The target is a DUF433 domain-containing protein from the Terrabacteria group.

Target sequence: MDAHPGIIFRPGPGGRRAGLPGGPDVWEVVRVLRDIEARDEAAIEKTAKLTGLAVYQARTAARYYQEFTNEVDAWIAEVDRQAEEAYPHRTAR

Starting minibinder: MSKLEEFLEMARNNPEEFREIVMEEIEKNGGIIQAVEDQLARRFLGDEAENYEDKMKVHSIVYEVIKEIRREQ

Structure prediction before any mutation:
Amino acid sequence: MDAHPGIIFRPGPGGRRAGLPGGPDVWEVVRVLRDIEARDEAAIEKTAKLTGLAVYQARTAARYYQEFTNEVDAWIAEVDRQAEEAYPHRTAR
Amino acid sequence: MSKLEEFLEMARNNPEEFREIVMEEIEKNGGIIQAVEDQLARRFLGDEAENYEDKMKVHSIVYEVIKEIRREQ
């Protein structure tokens, strides 16, 4: 299934970047969703609130993530890796 | 020295001040994460925020601080 209503693709350094039209990239929404302790619809609603999205937009990002989990997780991991390399959280270095 | 390197040096050397800057921005943006991250990336990087990789490093660092602030509240 190639149709992804409510998703656009932008170019990026690791390949395509799925995003919400006029909004954040999917990986940006999903990193918040993954940090929410709530489940299912409650997690989507809280994510929408924290990201300033309508609930249907947050749901769209969540559905994309369900289908392309590895793609989105790789984006989050790479961004986190570069940030950790540039700014380690620990003071012992 | 690039603006990213200046930001990193400031955050490393002044962690309490950096945290206060993030807290202030959270209050100004109603707690909307992307708004905080975008505003601070623009503040610290200026035109260099057009470089996606530099911008995302600032976003990721700020995001971790936002999470720390919220856990303590």

All structures and effects described here come from a structure prediction model rather than from measurement, so real binding may differ.

Q: The binder's I32 rests against target T51 and G52, I33 touches target V32 and forms a backbone hydrogen bond with L50, and E37 makes a salt bridge with target R31 near E28. What do I32R, I33K and E37R do together?

A: Predicted affinity falls sharply, and the model cannot place the binder with confidence. Charging two nonpolar contacts while facing target R31 with another arginine is probably too disruptive. The starting design remains the current lead.

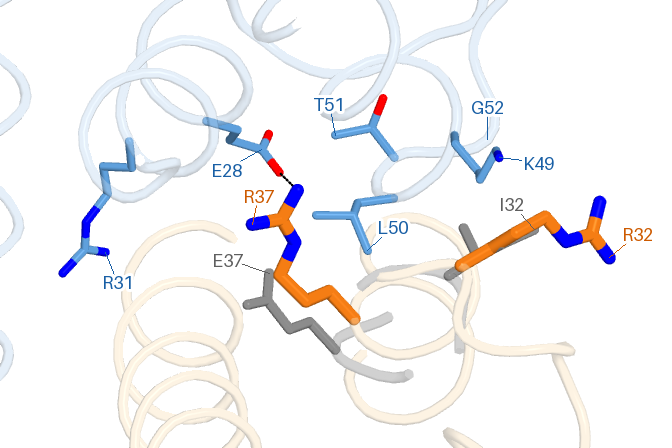
I32R and E37R near target E28, R31, T51 and G52, with old side chains in gray, new ones in orange and target residues in blue. Here and below, any dashes link polar atoms that lie close in one sampled model; the text goes by what most predictions agree on, which may be fewer bonds.

Q: The binder's Q34, in helix 3, only grazes target P24 and E28. What happens with Q34L?

A: This edit is predicted to boost binding, and the variant becomes the current lead. Leucine settles against target P24 and T51, and binder H59 gains a hydrogen bond to target E28. A nonpolar side chain likely suits the proline ring and threonine methyl group better than an amide does.

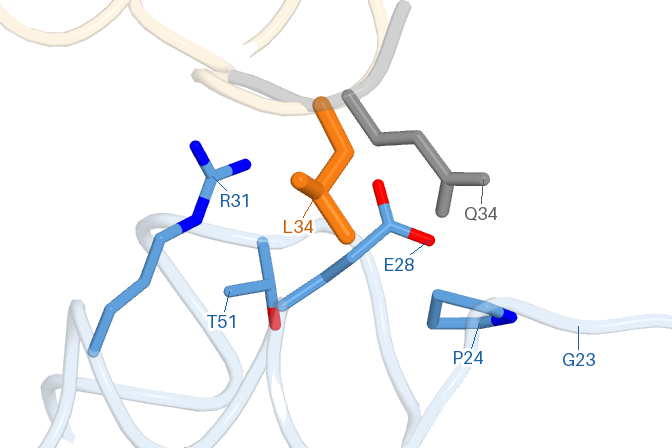
Q34L with target P24, E28 and T51.

Q: Binder A11 touches target Y87 and hydrogen-bonds to it through the backbone, I33 meets target V32 and L50, and L34 meets target P24 and T51. How do A11H, I33F and L34I fare?

A: The variant is predicted to bind worse and is dropped. H11 still touches target Y87 but lacks the hydrogen bond, F33 leans on target L50 instead of V32, and I34 keeps leucine's partners. Binder R12 also loses a hydrogen bond to target A86. The larger rings may fit poorly, though no single edit can be blamed.

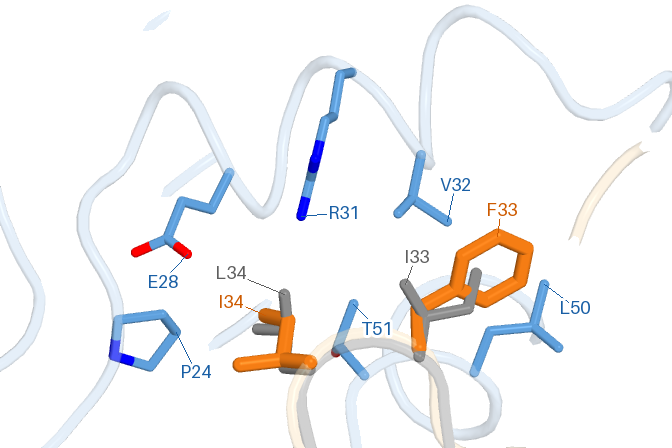
L34I and I33F with target P24, V32, L50 and T51.

Q: What about I32N, E64I and R70K? Loop residue I32 touches target T51 and G52, while in helix 4, E64 lies near the like-charged target D80 and R70 just brushes target L50.

A: Predicted binding is essentially unchanged, so the current lead stays. N32 touches only target T51, I64 finds no steady partner, and K70 remains marginal. Hydrogen bonds from binder A11 and S60 disappear, perhaps offsetting any relief from charge repulsion.

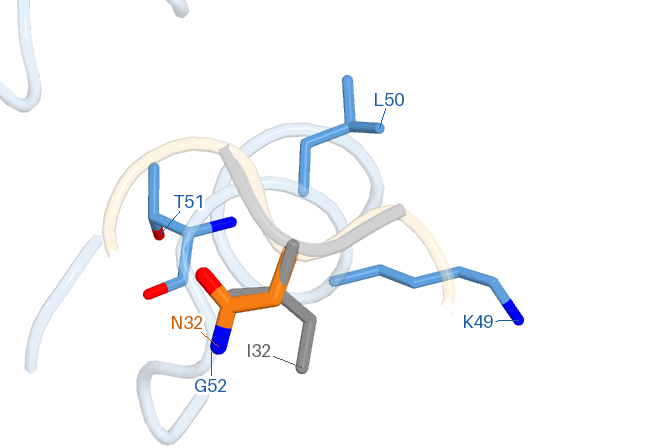
I32N beside target L50, T51 and G52.

Q: The binder's E37 pairs with target R31 but also sits near the acidic E28. What does E37Q do alone?

A: Predicted affinity holds about level, and the edit is not kept. Q37 hardly reaches target R31, and binder S60 switches its hydrogen bond from target D80 to R31. Removing the charge plausibly gives up an attraction and a repulsion that roughly cancel.

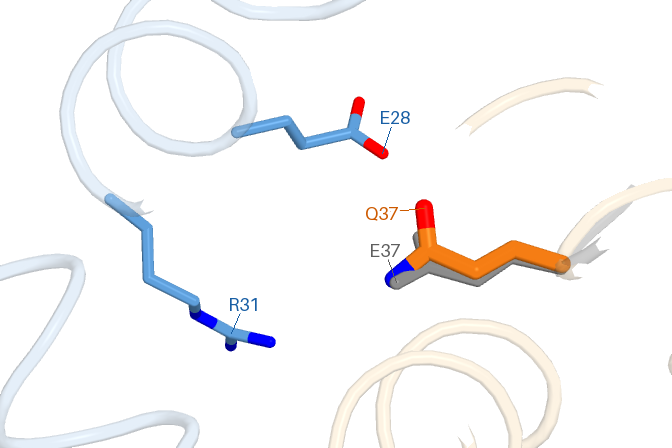
E37Q with target E28 and R31.

Q: I32 lies against target T51 and G52, E37 pairs with target R31, and E53 touches target P13. What follows from I32Y, E37Y and E53L?

A: Predicted binding is greatly reduced, and the edits are discarded. Y32 and binder L53 keep the old partners, while Y37 trades the salt bridge for a hydrogen bond to target E28. Bulky rings may be hard to accommodate here, but the contacts do not explain so large a drop.

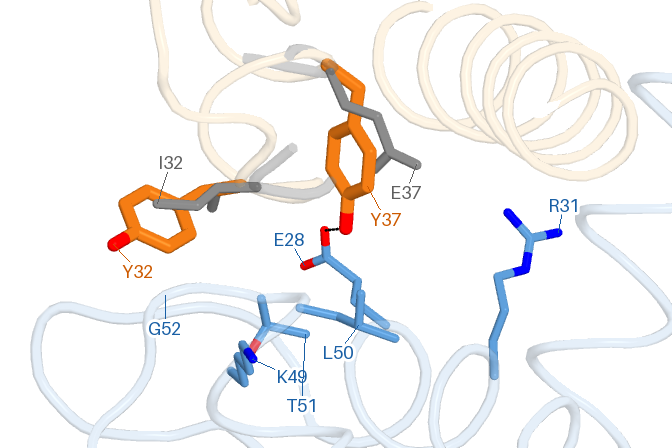
I32Y and E37Y with target E28, R31, T51 and G52.

Q: Near the end of helix 4, E68 touches and hydrogen-bonds to target H89. What is the effect of E68L?

A: The variant is predicted to bind about as well as the current lead, which stays. Leucine touches target A92 instead, suggesting that the hydrogen bond to the target's tail is dispensable.

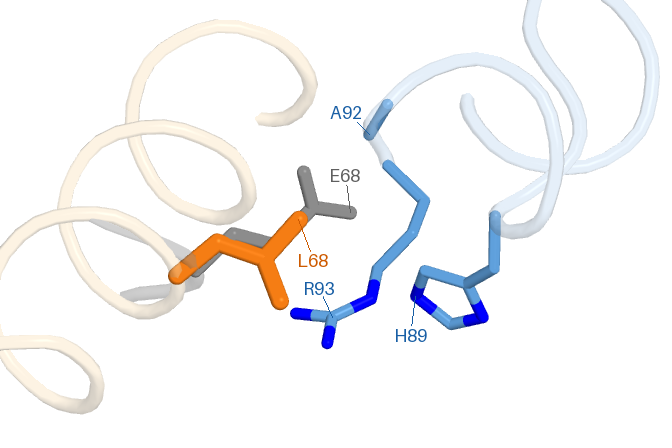
E68L near target H89, A92 and R93.

Q: I32 touches target T51 and G52, H59 hydrogen-bonds to target E28, and E72 has no steady partner. What comes of I32N, H59K and E72D?

A: Predicted affinity rises, and all three edits enter the current lead. K59 forms a salt bridge with target E28, N32 keeps only target T51, and D72 stays unengaged. Binder D38 also comes near the like-charged target E28. The salt bridge is the likeliest source of the gain, although H59K is not tested alone.

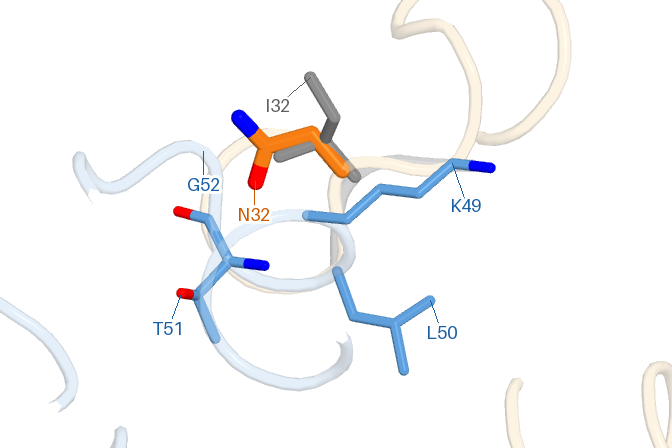
I32N with target K49, L50, T51 and G52.

Q: In helix 4, M56 nestles against target W27 and V79. How does M56V compare?

A: There is no clear change in predicted binding, and the current lead keeps methionine. Valine reaches the same target residues, so a shorter nonpolar side chain seems sufficient for this patch.

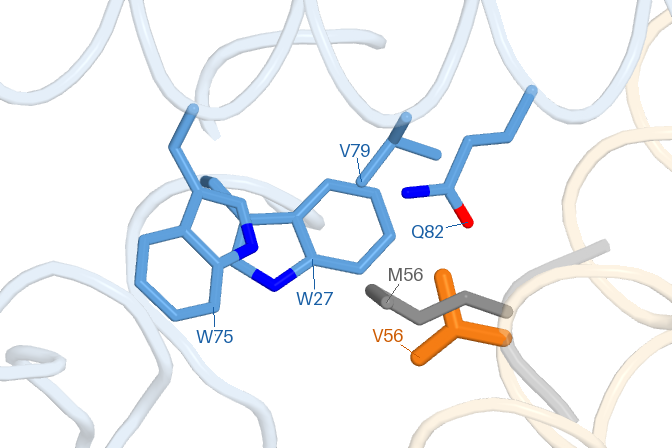
M56V with target W27, W75, V79 and Q82.

Q: The binder's E64 sits near the negative charge of target D80. What does E64I do by itself?

A: Predicted affinity stays much the same, so the current lead stands. I64 now touches target Y87, but binder L8 loses its contact with that ring, A11 its hydrogen bond to it, and K57 its contact with target Q82. Gains and losses may balance.

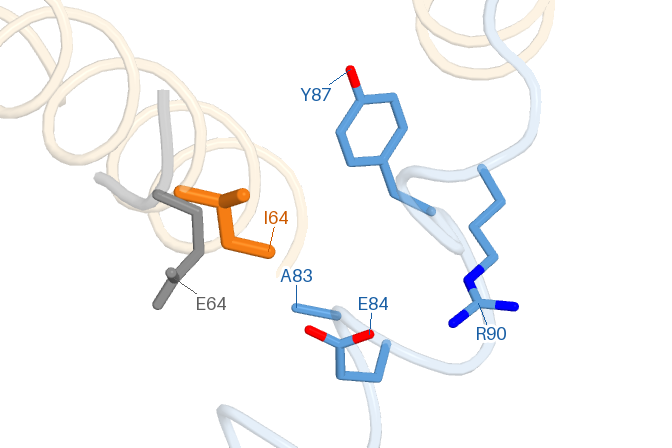
E64I with target A83, E84, Y87 and R90.

Q: Binder Y52 hydrogen-bonds to target R17, D25 and W27 and lies against R17 and W75. I33 touches target V32 and L50, and L34 touches target P24, E28 and T51. What happens with I33A, L34M and Y52F?

A: These edits are predicted to diminish binding severely, and none is kept. F52 still lies against target R17 and W75 but, lacking the hydroxyl, makes none of the hydrogen bonds. A33 retains only its backbone bond, while M34 keeps leucine's partners. Both the lost polar network and the lost bulk at 33 could contribute.

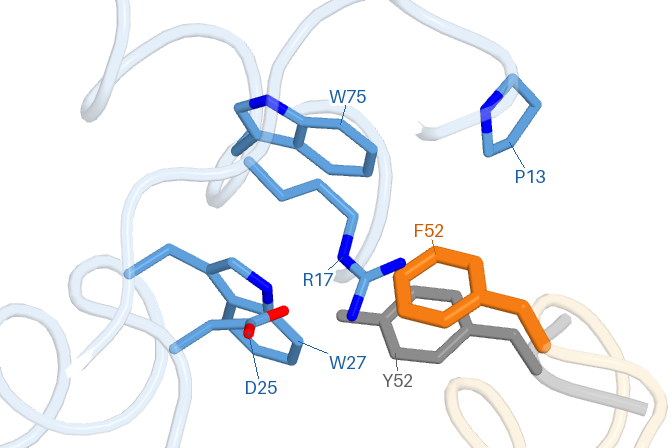
Y52F among target R17, D25, W27 and W75.

Q: Binder Y63 lies across target R31 and V32, hydrogen-bonding to the R31 backbone and to D35. What does Y63H do?

A: Predicted affinity is lower, so tyrosine stays. Histidine touches target R31 but loses V32 and the hydrogen bonds. The smaller ring probably cannot span this stretch of the target helix as tyrosine does.

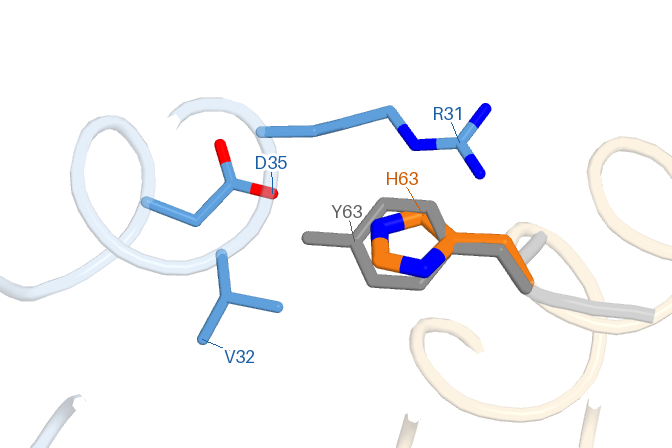
Y63H with target R31, V32 and D35.

Q: Y52 bonds to target R17, D25 and W27, I61 touches target Y87, and Y63 engages target R31, V32 and D35. How do Y52Q, I61V and Y63E fare?

A: The variant is predicted to bind far worse and is set aside. Q52 only skims target R17 and D25, and V61 keeps target Y87. E63 gains a salt bridge with target R31 but gives up V32 and D35, and binder K67 loses its own bridge to D35. Losing the tyrosines likely costs much more than the new charge pair returns.

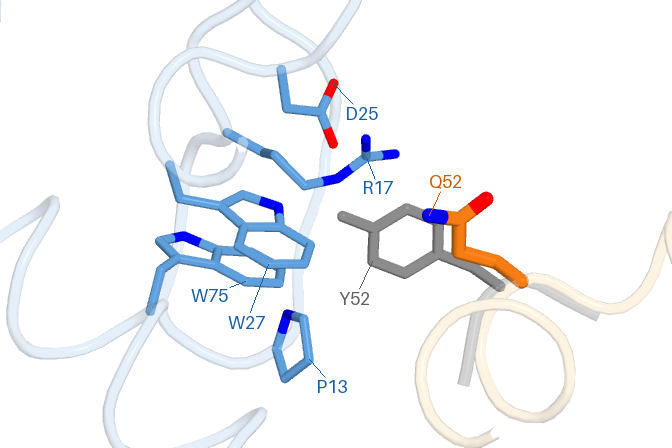
Y52Q with target R17, D25, W27 and W75.

Q: In helix 1, R12 hydrogen-bonds to the backbone of target A86 and touches Y87. What about R12I?

A: Predicted binding is about unchanged, and arginine is retained. I12 keeps the contact with target Y87 without the hydrogen bond, which therefore seems to add little.

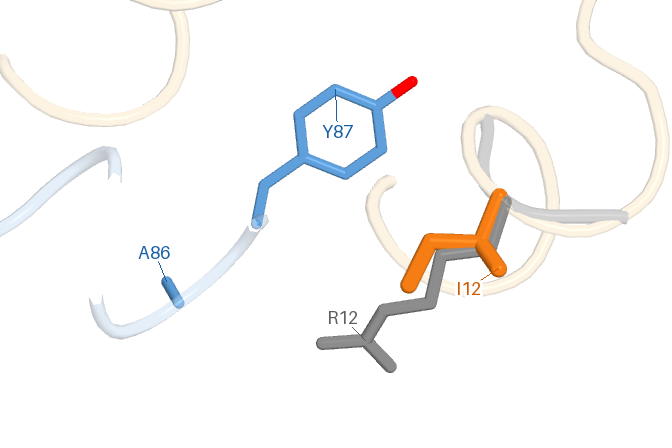
R12I beside target A86 and Y87.

Q: Binder E25 has no steady partner, E37 pairs with target R31, and Y63 spans target R31, V32 and D35. What do E25Q, E37Q and Y63H do?

A: Predicted affinity falls, leaving the current lead in place. Q25 stays unengaged and Q37 scarcely meets target R31. H63 does hydrogen-bond to target D35 this time, yet still misses V32 and the R31 backbone. Y63H is the likely cause, since it lowers predicted affinity alone whereas E37Q, on an earlier lead, does not.

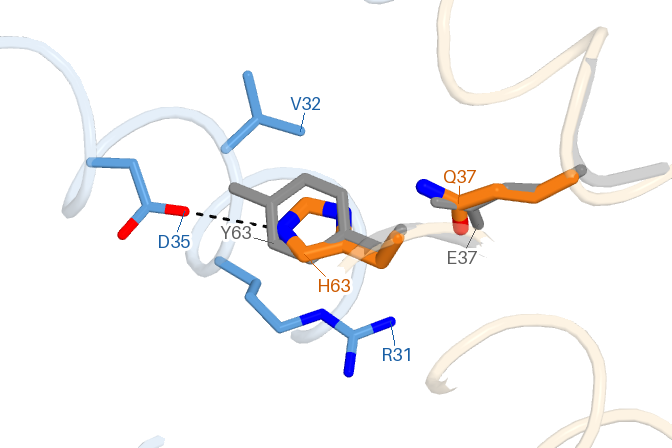
Y63H and E37Q with target R31, V32 and D35.

Q: L8 touches target A86 and Y87, I33 touches target V32 and L50, and V65 makes no lasting contact. What results from L8R, I33M and V65W?

A: Predicted binding is reduced, and the variant is dropped. M33 preserves isoleucine's contacts, but R8 loses target Y87, which W65 only brushes. Binder A11 and R12 also lose their hydrogen bonds, so helix 1 may sit less well against the target.

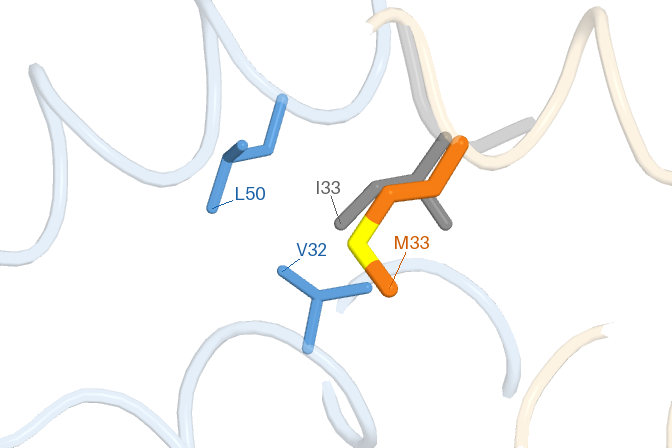
I33M with target V32 and L50.

Q: M56 lies against target W27 and V79, K57 touches target Q82, and E64 is near target D80. What happens with M56V, K57L and E64I?

A: Predicted affinity is higher, and this variant becomes the current lead. V56 keeps methionine's partners, L57 covers target Q82, A83 and A86, and I64 meets target A83, Y87 and R90. Binder F18 and I61 gain contacts with the same surface, while L8 loses target Y87, A11 its hydrogen bond and E37 its salt bridge. A more continuous nonpolar face on helix 4 is the likely benefit. Since M56V and E64I are each neutral alone, the gain may come from K57L or from the combination.

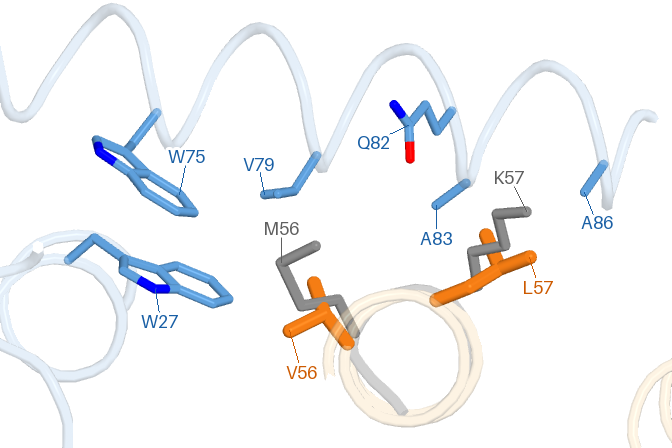
K57L and M56V with target W27, V79, Q82, A83 and A86.

The best design overall carries I32N, Q34L, M56V, K57L, H59K, E64I and E72D, and is predicted to bind far better than the starting design.

Final sequence: MSKLEEFLEMARNNPEEFREIVMEEIEKNGGNILAVEDQLARRFLGDEAENYEDKVLVKSIVYIVIKEIRRDQ

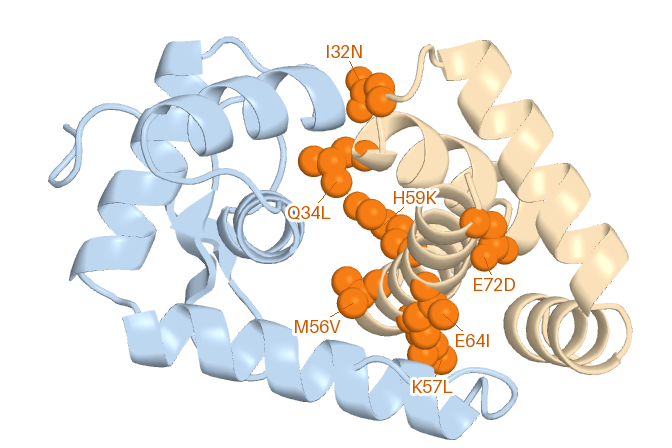
The whole final complex, with the target in pale blue, the binder in pale orange and side chains that differ from the start as orange spheres.

For this target, the predictions favor tyrosines at binder positions 52 and 63, where ring contacts combine with hydrogen bonds: Y52 to target R17, D25 and W27, and Y63 to target R31 and D35. They favor aliphatic side chains at 33 and 34, against target V32, L50, P24 and T51, and at 56, 57, 61 and 64, covering target W27 and the surface from V79 to Y87. Lysines at binder 59 and 67 complement target E28 and D35, while positions 12 and 68 appear more forgiving.

The predictions argue against replacing either tyrosine. Less certainly, because those edits come in groups, they also disfavor clustering positive charges at binder 32, 33 and 37, putting aromatic rings there, shrinking I33, or disturbing helix 1 where it meets target A86 and Y87.